A small binder faces a mixed chemical problem at this site on the RNA-binding protein AU-1/Ribonuclease E/G domain-containing protein from Spermatophyta. A strand offers backbone hydrogen bonds, while the neighbouring helix mixes hydrophobic side chains with charges of both signs. Burying the hydrophobic ones must not leave the polar ones without partners.

Target: MFGQGTSQEKAILDVNLEAAKQIARELRLRDIGGIIVVDFIDMTDDSNKRLIYEEMKKAVEKDRSTVGVSELSKLGLMEITRKRVMCY

Starting 87-residue minibinder: PSPKERARRILERIKRGEIPPGSIRVLRDLSLEDFIEVVREVFPNAEIRREKLEEEPYPSALVYDPKTGIEIIYFPAAGDAAIINRP

This is the structural model for those sequences.
């Protein structure tokens, strides 16, 4: 059976999951706000795209600010909206 | 295309205004040193500062191009990288 293709998709998923965690962290630590568009590494499995969305939602929960996260579009783009803490 | 060439294409598009502020691109296999090399090629007047935040395991690079006012951040993500065209 062909685990190589599954292994490659899993590796891409793992990269994107870690990227979601780091992006949320960078937005918080640097207080980056506005509309942010994330172009993740392309994935073919819709269930994996949903996992990225859920990971990002979880990752922004500790942020003091209001953060909105979209599901990945057909083009694989995620839209994040973040209100800056330092700007009143 | 190689990781450096992919990064070059992204940086050129940023320079041309084709990638708006607030865009983040996740990339495989792009090292900090290769990123800096490409930045110097695309933005020859850029000011580049390495930075390691206390809570981060790996260093970032902050790029400011005084000619265009463009700000770019490179940060690693578990052996991979992301480039932020800073809003």
């Amino acid at each position: 059976m062909f685990g190589q293709g599954t292994s490659q998709e899993k590796a891409i998923l793992d990269v994107n999951l870690e990227a979601a965690k780091q992006i949320a962290r960078e937005l918080r630590l640097r207080d980056i706000g506005g509309i942010i568009v994330v172009d993740f590494i392309d994935m073919t499995d819709d269930s994996n795209k949903r996992l990225i969305y859920e990971e990002m939602k979880k990752a922004v929960e500790k942020d003091r600010s209001t953060v909105g996260v979209s599901e990945l579009s057909k083009l694989g783009l995620m839209e994040i909206t973040r209100k800056r803490v330092m700007c009143y | 295309p190689s990781p450096k060439e992919r990064a070059r294409r992204i940086l050129e598009r940023i320079k041309r205004g084709e990638i708006p502020p607030g865009s983040i691109r996740v990339l495989r296999d792009l090292s900090l040193e290769d990123f800096i090399e490409v930045v110097r090629e695309v933005f020859p007047n850029a000011e580049i500062r390495r930075e390691k935040l206390e809570e981060e395991p790996y260093p970032s690079a902050l790029v400011y191009d005084p000619k265009t006012g463009i700000e770019i951040i490179y940060f690693p993500a578990a052996g991979d990288a992301a480039i932020i065209n800073r809003p």

All structures and binding effects here are computed, with nothing measured experimentally. Mutations are made on the running best, initially the starting design. Residues belong to the binder unless marked as the target's.

## Round 1

What does V26->I/R28->V/F75->L do to the first and fourth strands and a loop?

Prediction: The design ranks far lower. I26 still touches target A19, F40 and I41 but loses the backbone hydrogen bond to target D39. V28 gives up target V15, and L75 keeps only target E26 from a patch that includes Q22 and I23. Both strand pairing and helix coverage appear weakened.

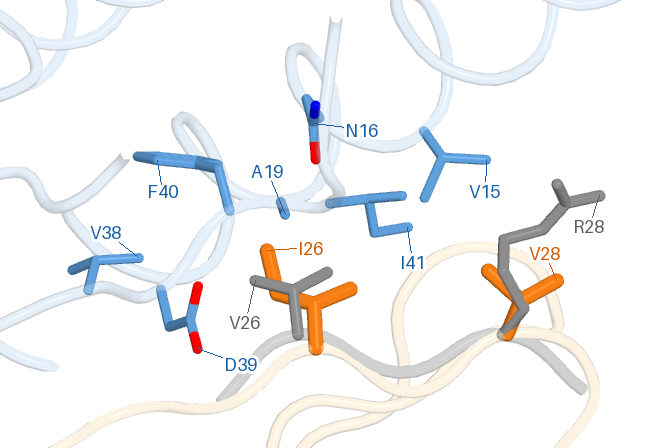
V26->I/R28->V near target V15, A19, D39 and I41, with old side chains gray, new ones orange and target residues blue. Throughout, dashed lines are the polar contacts of just the one model drawn; the description keeps to bonds found in a majority of the models.

## Round 2

How does R28->N/L62->R fare?

Prediction: It ranks lower. The short N28 only grazes target V15 and I41, which arginine lay against. On the third strand, R62 brings a positive charge close to target R30, probably causing repulsion.

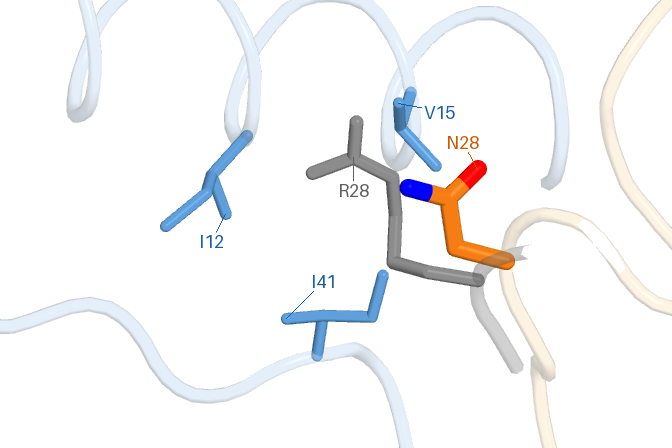
R28->N beside target V15 and I41.

## Round 3

What follows from the loop mutations E55->V/E56->R/R86->Q?

Prediction: Predicted affinity is lower. V55 loses the salt bridge to target R25, and Q86 the hydrogen bond to target R30's backbone. Position 56 trades one like-charge neighbour, target E26, for another, target R30.

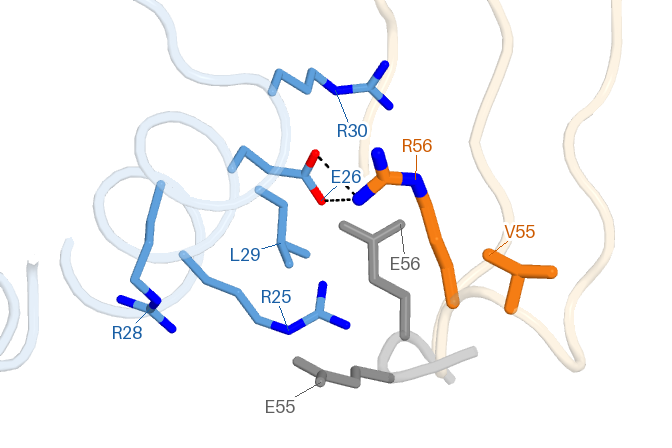
E55->V/E56->R near target R25, E26 and R30.

## Round 4

Do the conservative strand mutations Y74->F/I83->L matter?

Prediction: The pair is predicted to be beneficial and joins the running best. Position 74 has no lasting target contact either way, but L83 reaches target I32, plausibly adding hydrophobic burial. Meanwhile L53 meets target R30, and E55 moves from target R25 to target R28 and L29.

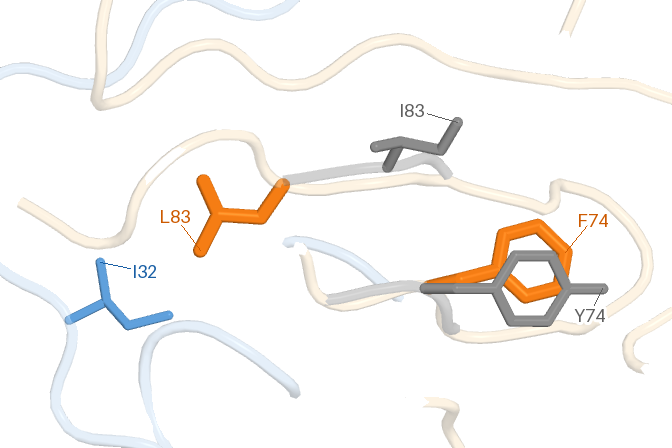
Y74->F/I83->L with target I32.

## Round 5

Where does P57->Y/A78->N/L83->I rank?

Prediction: It ranks lower. Y57 finds no stable partner, N78 leaves target E18, and restoring I83 forfeits target I32. That fits a useful role for leucine, without isolating it.

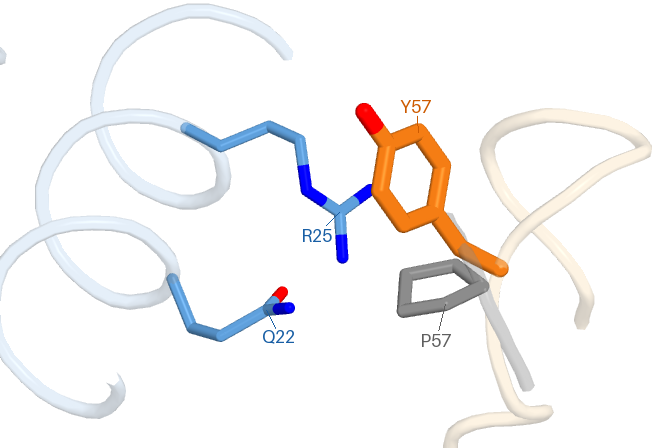
P57->Y near target Q22 and R25.

## Round 6

What is the effect of L53->D/P76->I?

Prediction: Predicted affinity is much lower. Loop residue L53 lies against target L29 and R30, whereas D53 holds neither, despite a charge complementary to arginine. Hydrophobic contact seems to matter here. I76 also loses proline's faint touch on target Q22.

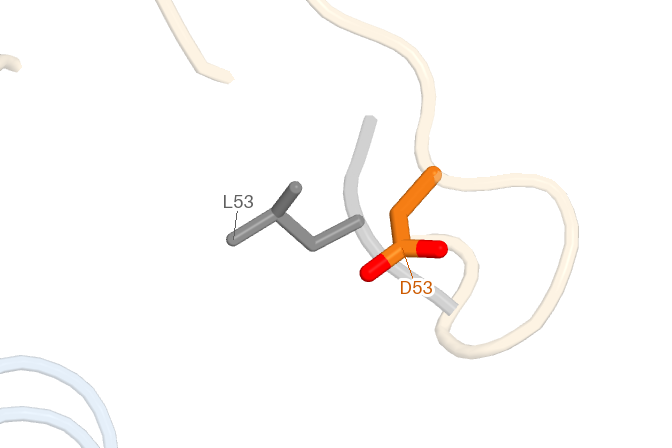
L53->D with the old binder overlaid on the new pose, and no target residue near enough to draw.

## Round 7

And L53->D/L62->R/I70->E together?

Prediction: The combination ranks far lower. The complex cannot be modelled reliably, so its contacts are unknown. Charging three hydrophobic positions, two beside target R30, could disturb the interface or the fold.

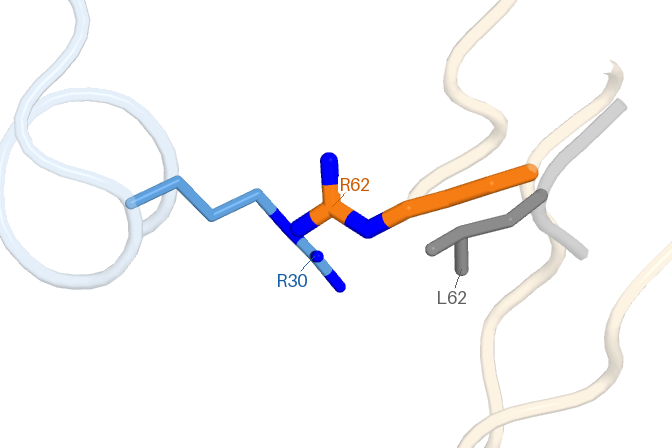
L62->R overlaid on the earlier design's pose, beside target R30.

## Round 8

How does the binder take T68->S/A81->M?

Prediction: The pair is predicted to be deleterious. Position 68 stays clear of the target, and M81 loses alanine's marginal contact with target I23. Such small contact changes leave the result unexplained.

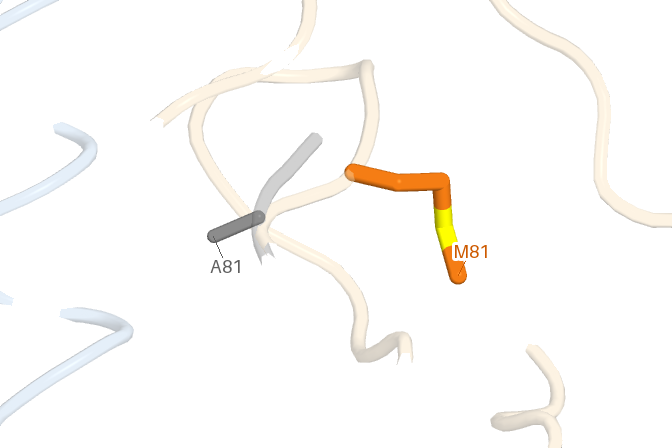
A81->M with the old binder overlaid on the new pose, and no target residue within drawing range.

## Round 9

What comes of S23->G/R28->H/F75->I?

Prediction: The design ranks higher and becomes the running best. G23, like serine, only brushes target V37, and H28 keeps target V15 but releases I41. I75 covers target Q22, I23 and E26, as phenylalanine did. Its smaller bulk may let the helix settle closer, since A82 gains target I23 and P57 gains target R25. I73 and R86 lose target R30.

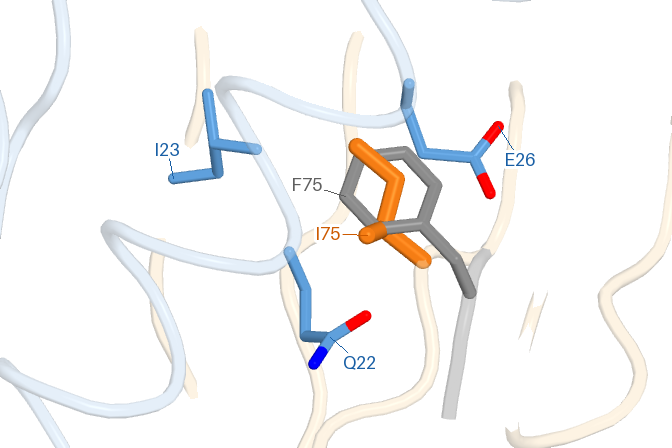
F75->I against target Q22, I23 and E26.

## Round 10

What happens with V26->L/P76->I on the first and fourth strands?

Prediction: Predicted affinity is far lower. L26 keeps valine's hydrophobic neighbours but, like I26 earlier, loses the backbone bond to target D39. A larger side chain may push the paired strands apart, though I76, which no longer grazes target Q22, could also contribute.

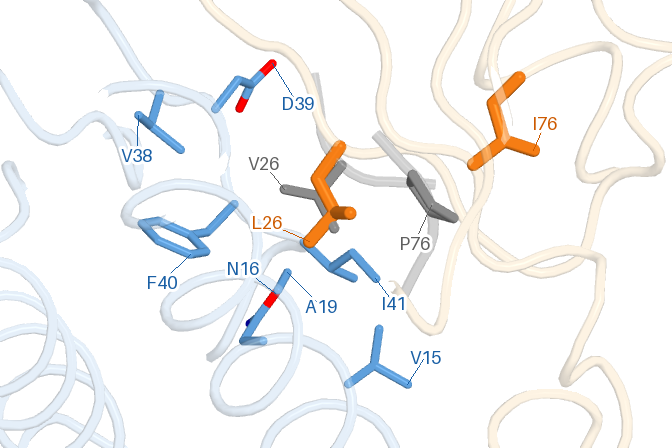
V26->L/P76->I with target A19, D39, F40 and I41.

## Round 11

How do the strand mutations E51->F/L62->K compare?

Prediction: They rank much lower, with no trustworthy placement of the binder. In the running best, E51 forms a salt bridge with target R30 and L62 rests against it. Removing the acid while adding a base probably makes that arginine unwelcome.

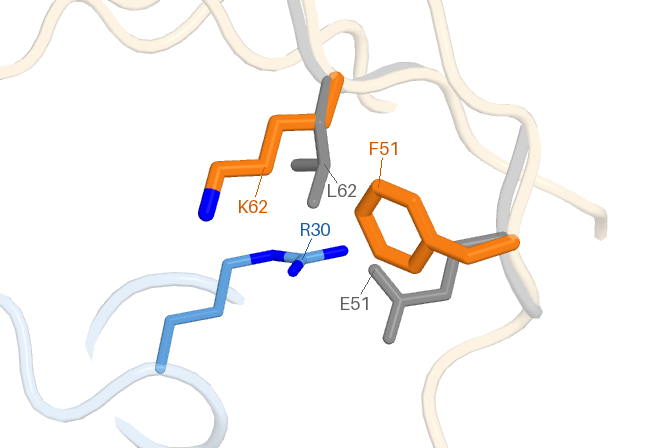
E51->F/L62->K overlaid on the earlier design's pose, around target R30.

## Round 12

What about L53->F/Y58->Q/I75->V?

Prediction: The set is predicted to be strongly deleterious. F53 keeps target L29 and adds R30, but E56 loses its salt bridge to that arginine. Q58 drops a faint contact with target E18. V75, one carbon shorter, no longer reaches target I23, suggesting an underfilled patch.

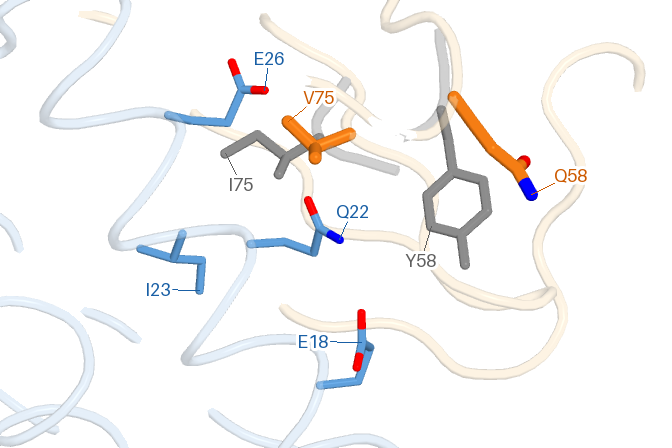
Y58->Q/I75->V near target E18, Q22, I23 and E26.

## Round 13

What does I24->D/P87->N do to the first strand and the C-terminus?

Prediction: The design ranks far lower, and its binding position is uncertain. I24 normally sits among target I23, I36 and V38 while its backbone bonds to target V37 and D39. Burying aspartate there is likely costly. N87 also replaces a proline that covers target I32 and I36.

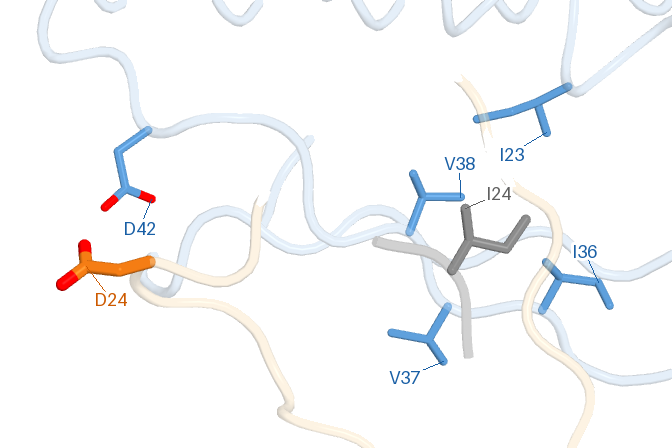
I24->D overlaid on the earlier design's pose, among target I23, I36, V37 and V38.

## Round 14

Where does G23->Y/I75->E/P76->H leave the design?

Prediction: Its predicted affinity is much lower. Y23 gains a hydrogen bond to target D39, but E75 loses target I23 and places an acid beside target E26. H76 makes no lasting contact. Repulsion and lost burial plausibly outweigh the new bond.

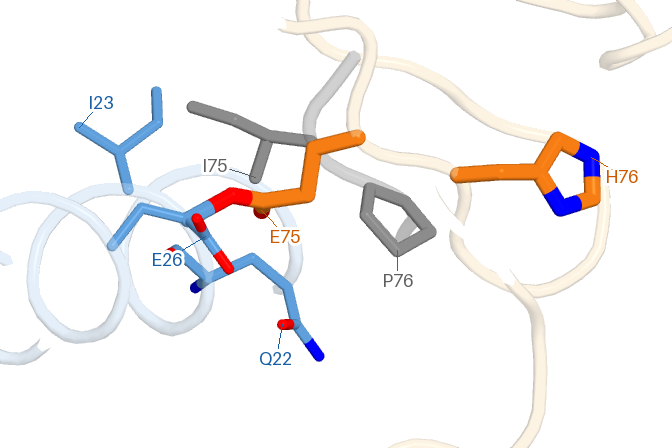
I75->E/P76->H near target Q22, I23 and E26.

## Round 15

What if G23->S/I75->F restores two starting residues?

Prediction: The design ranks lower. S23 changes little at target V37, while F75 misses target Q22 and A82 loses target I23. Since H28 remains, the G23/I75 pair evidently helps, although their shares cannot be separated.

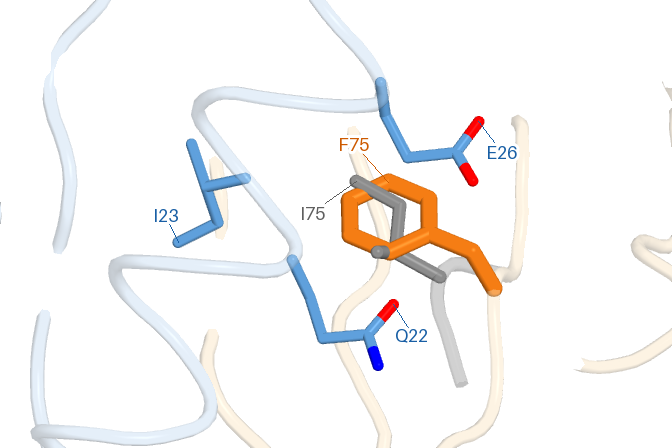
I75->F beside target Q22, I23 and E26.

## Round 16

How does E55->V/P57->G/I75->V perform?

Prediction: It ranks far lower and yields no dependable model of the complex. The mutations remove the acid paired with target R28, the proline against target R25 and some bulk facing target I23. Glycine may also loosen the loop.

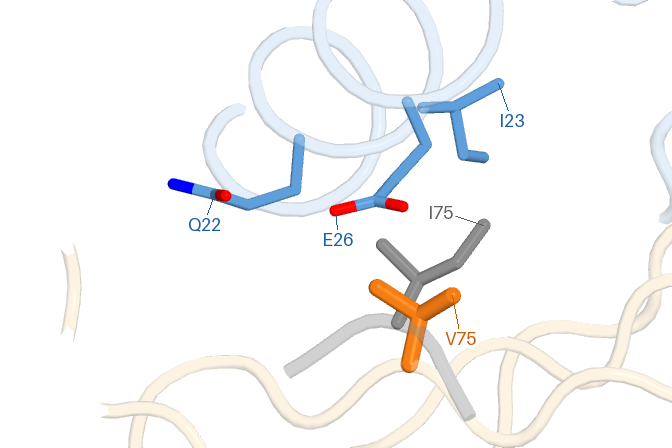
I75->V with target Q22, I23 and E26.

## Round 17

What is the result of L53->R/E56->G in the loop?

Prediction: The pair is predicted to be highly deleterious. R53 gains a salt bridge to target E26 but leaves target L29 and approaches the like-charged target R30. G56 loses its bridge to that arginine, and E55 shifts from target R28 to R25. One new ion pair apparently cannot compensate.

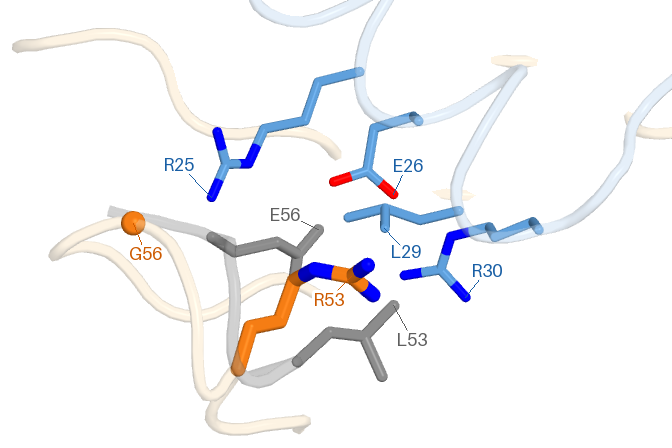
L53->R/E56->G near target R25, E26, L29 and R30.

## What this target wants

The overall best comes from round 9 and carries S23->G/R28->H/Y74->F/F75->I/I83->L. It ranks far higher than the start, with a confidently predicted interface.

Final design: PSPKERARRILERIKRGEIPPGGIRVLHDLSLEDFIEVVREVFPNAEIRREKLEEEPYPSALVYDPKTGIEIIFIPAAGDAALINRP

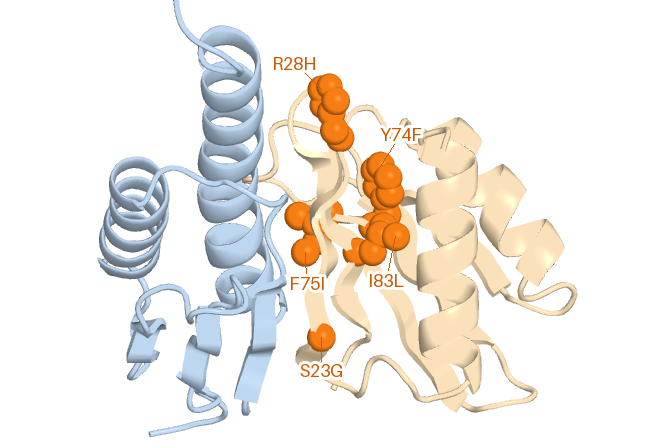
The final complex, with the target pale blue, the binder pale orange and side chains differing from the start as orange spheres.

The predictions favor an intact first strand, with G22, I24 and V26 pairing with the backbone of target V37 and D39, and R25 bridging to target D39. Position 24 suits a hydrophobic side chain, and position 26 suits valine over its larger relatives.

Against the target helix, they favor isoleucine at 75, in company with G23, to span target Q22, I23 and E26. L53 covers target L29, while I84 and P87 cover target I32. The F74/L83 pair is favored too, although neither makes a steady target contact in the final model.

Around target R28 and R30, they favor the acids E51, E55 and E56, supported by S60's hydrogen bond and L62's hydrophobic surface. They argue against positive charge near target R30, acids at 24, 53 or 75, and shrinking position 75 to valine. Because every round combines mutations, these single-position preferences remain inferences.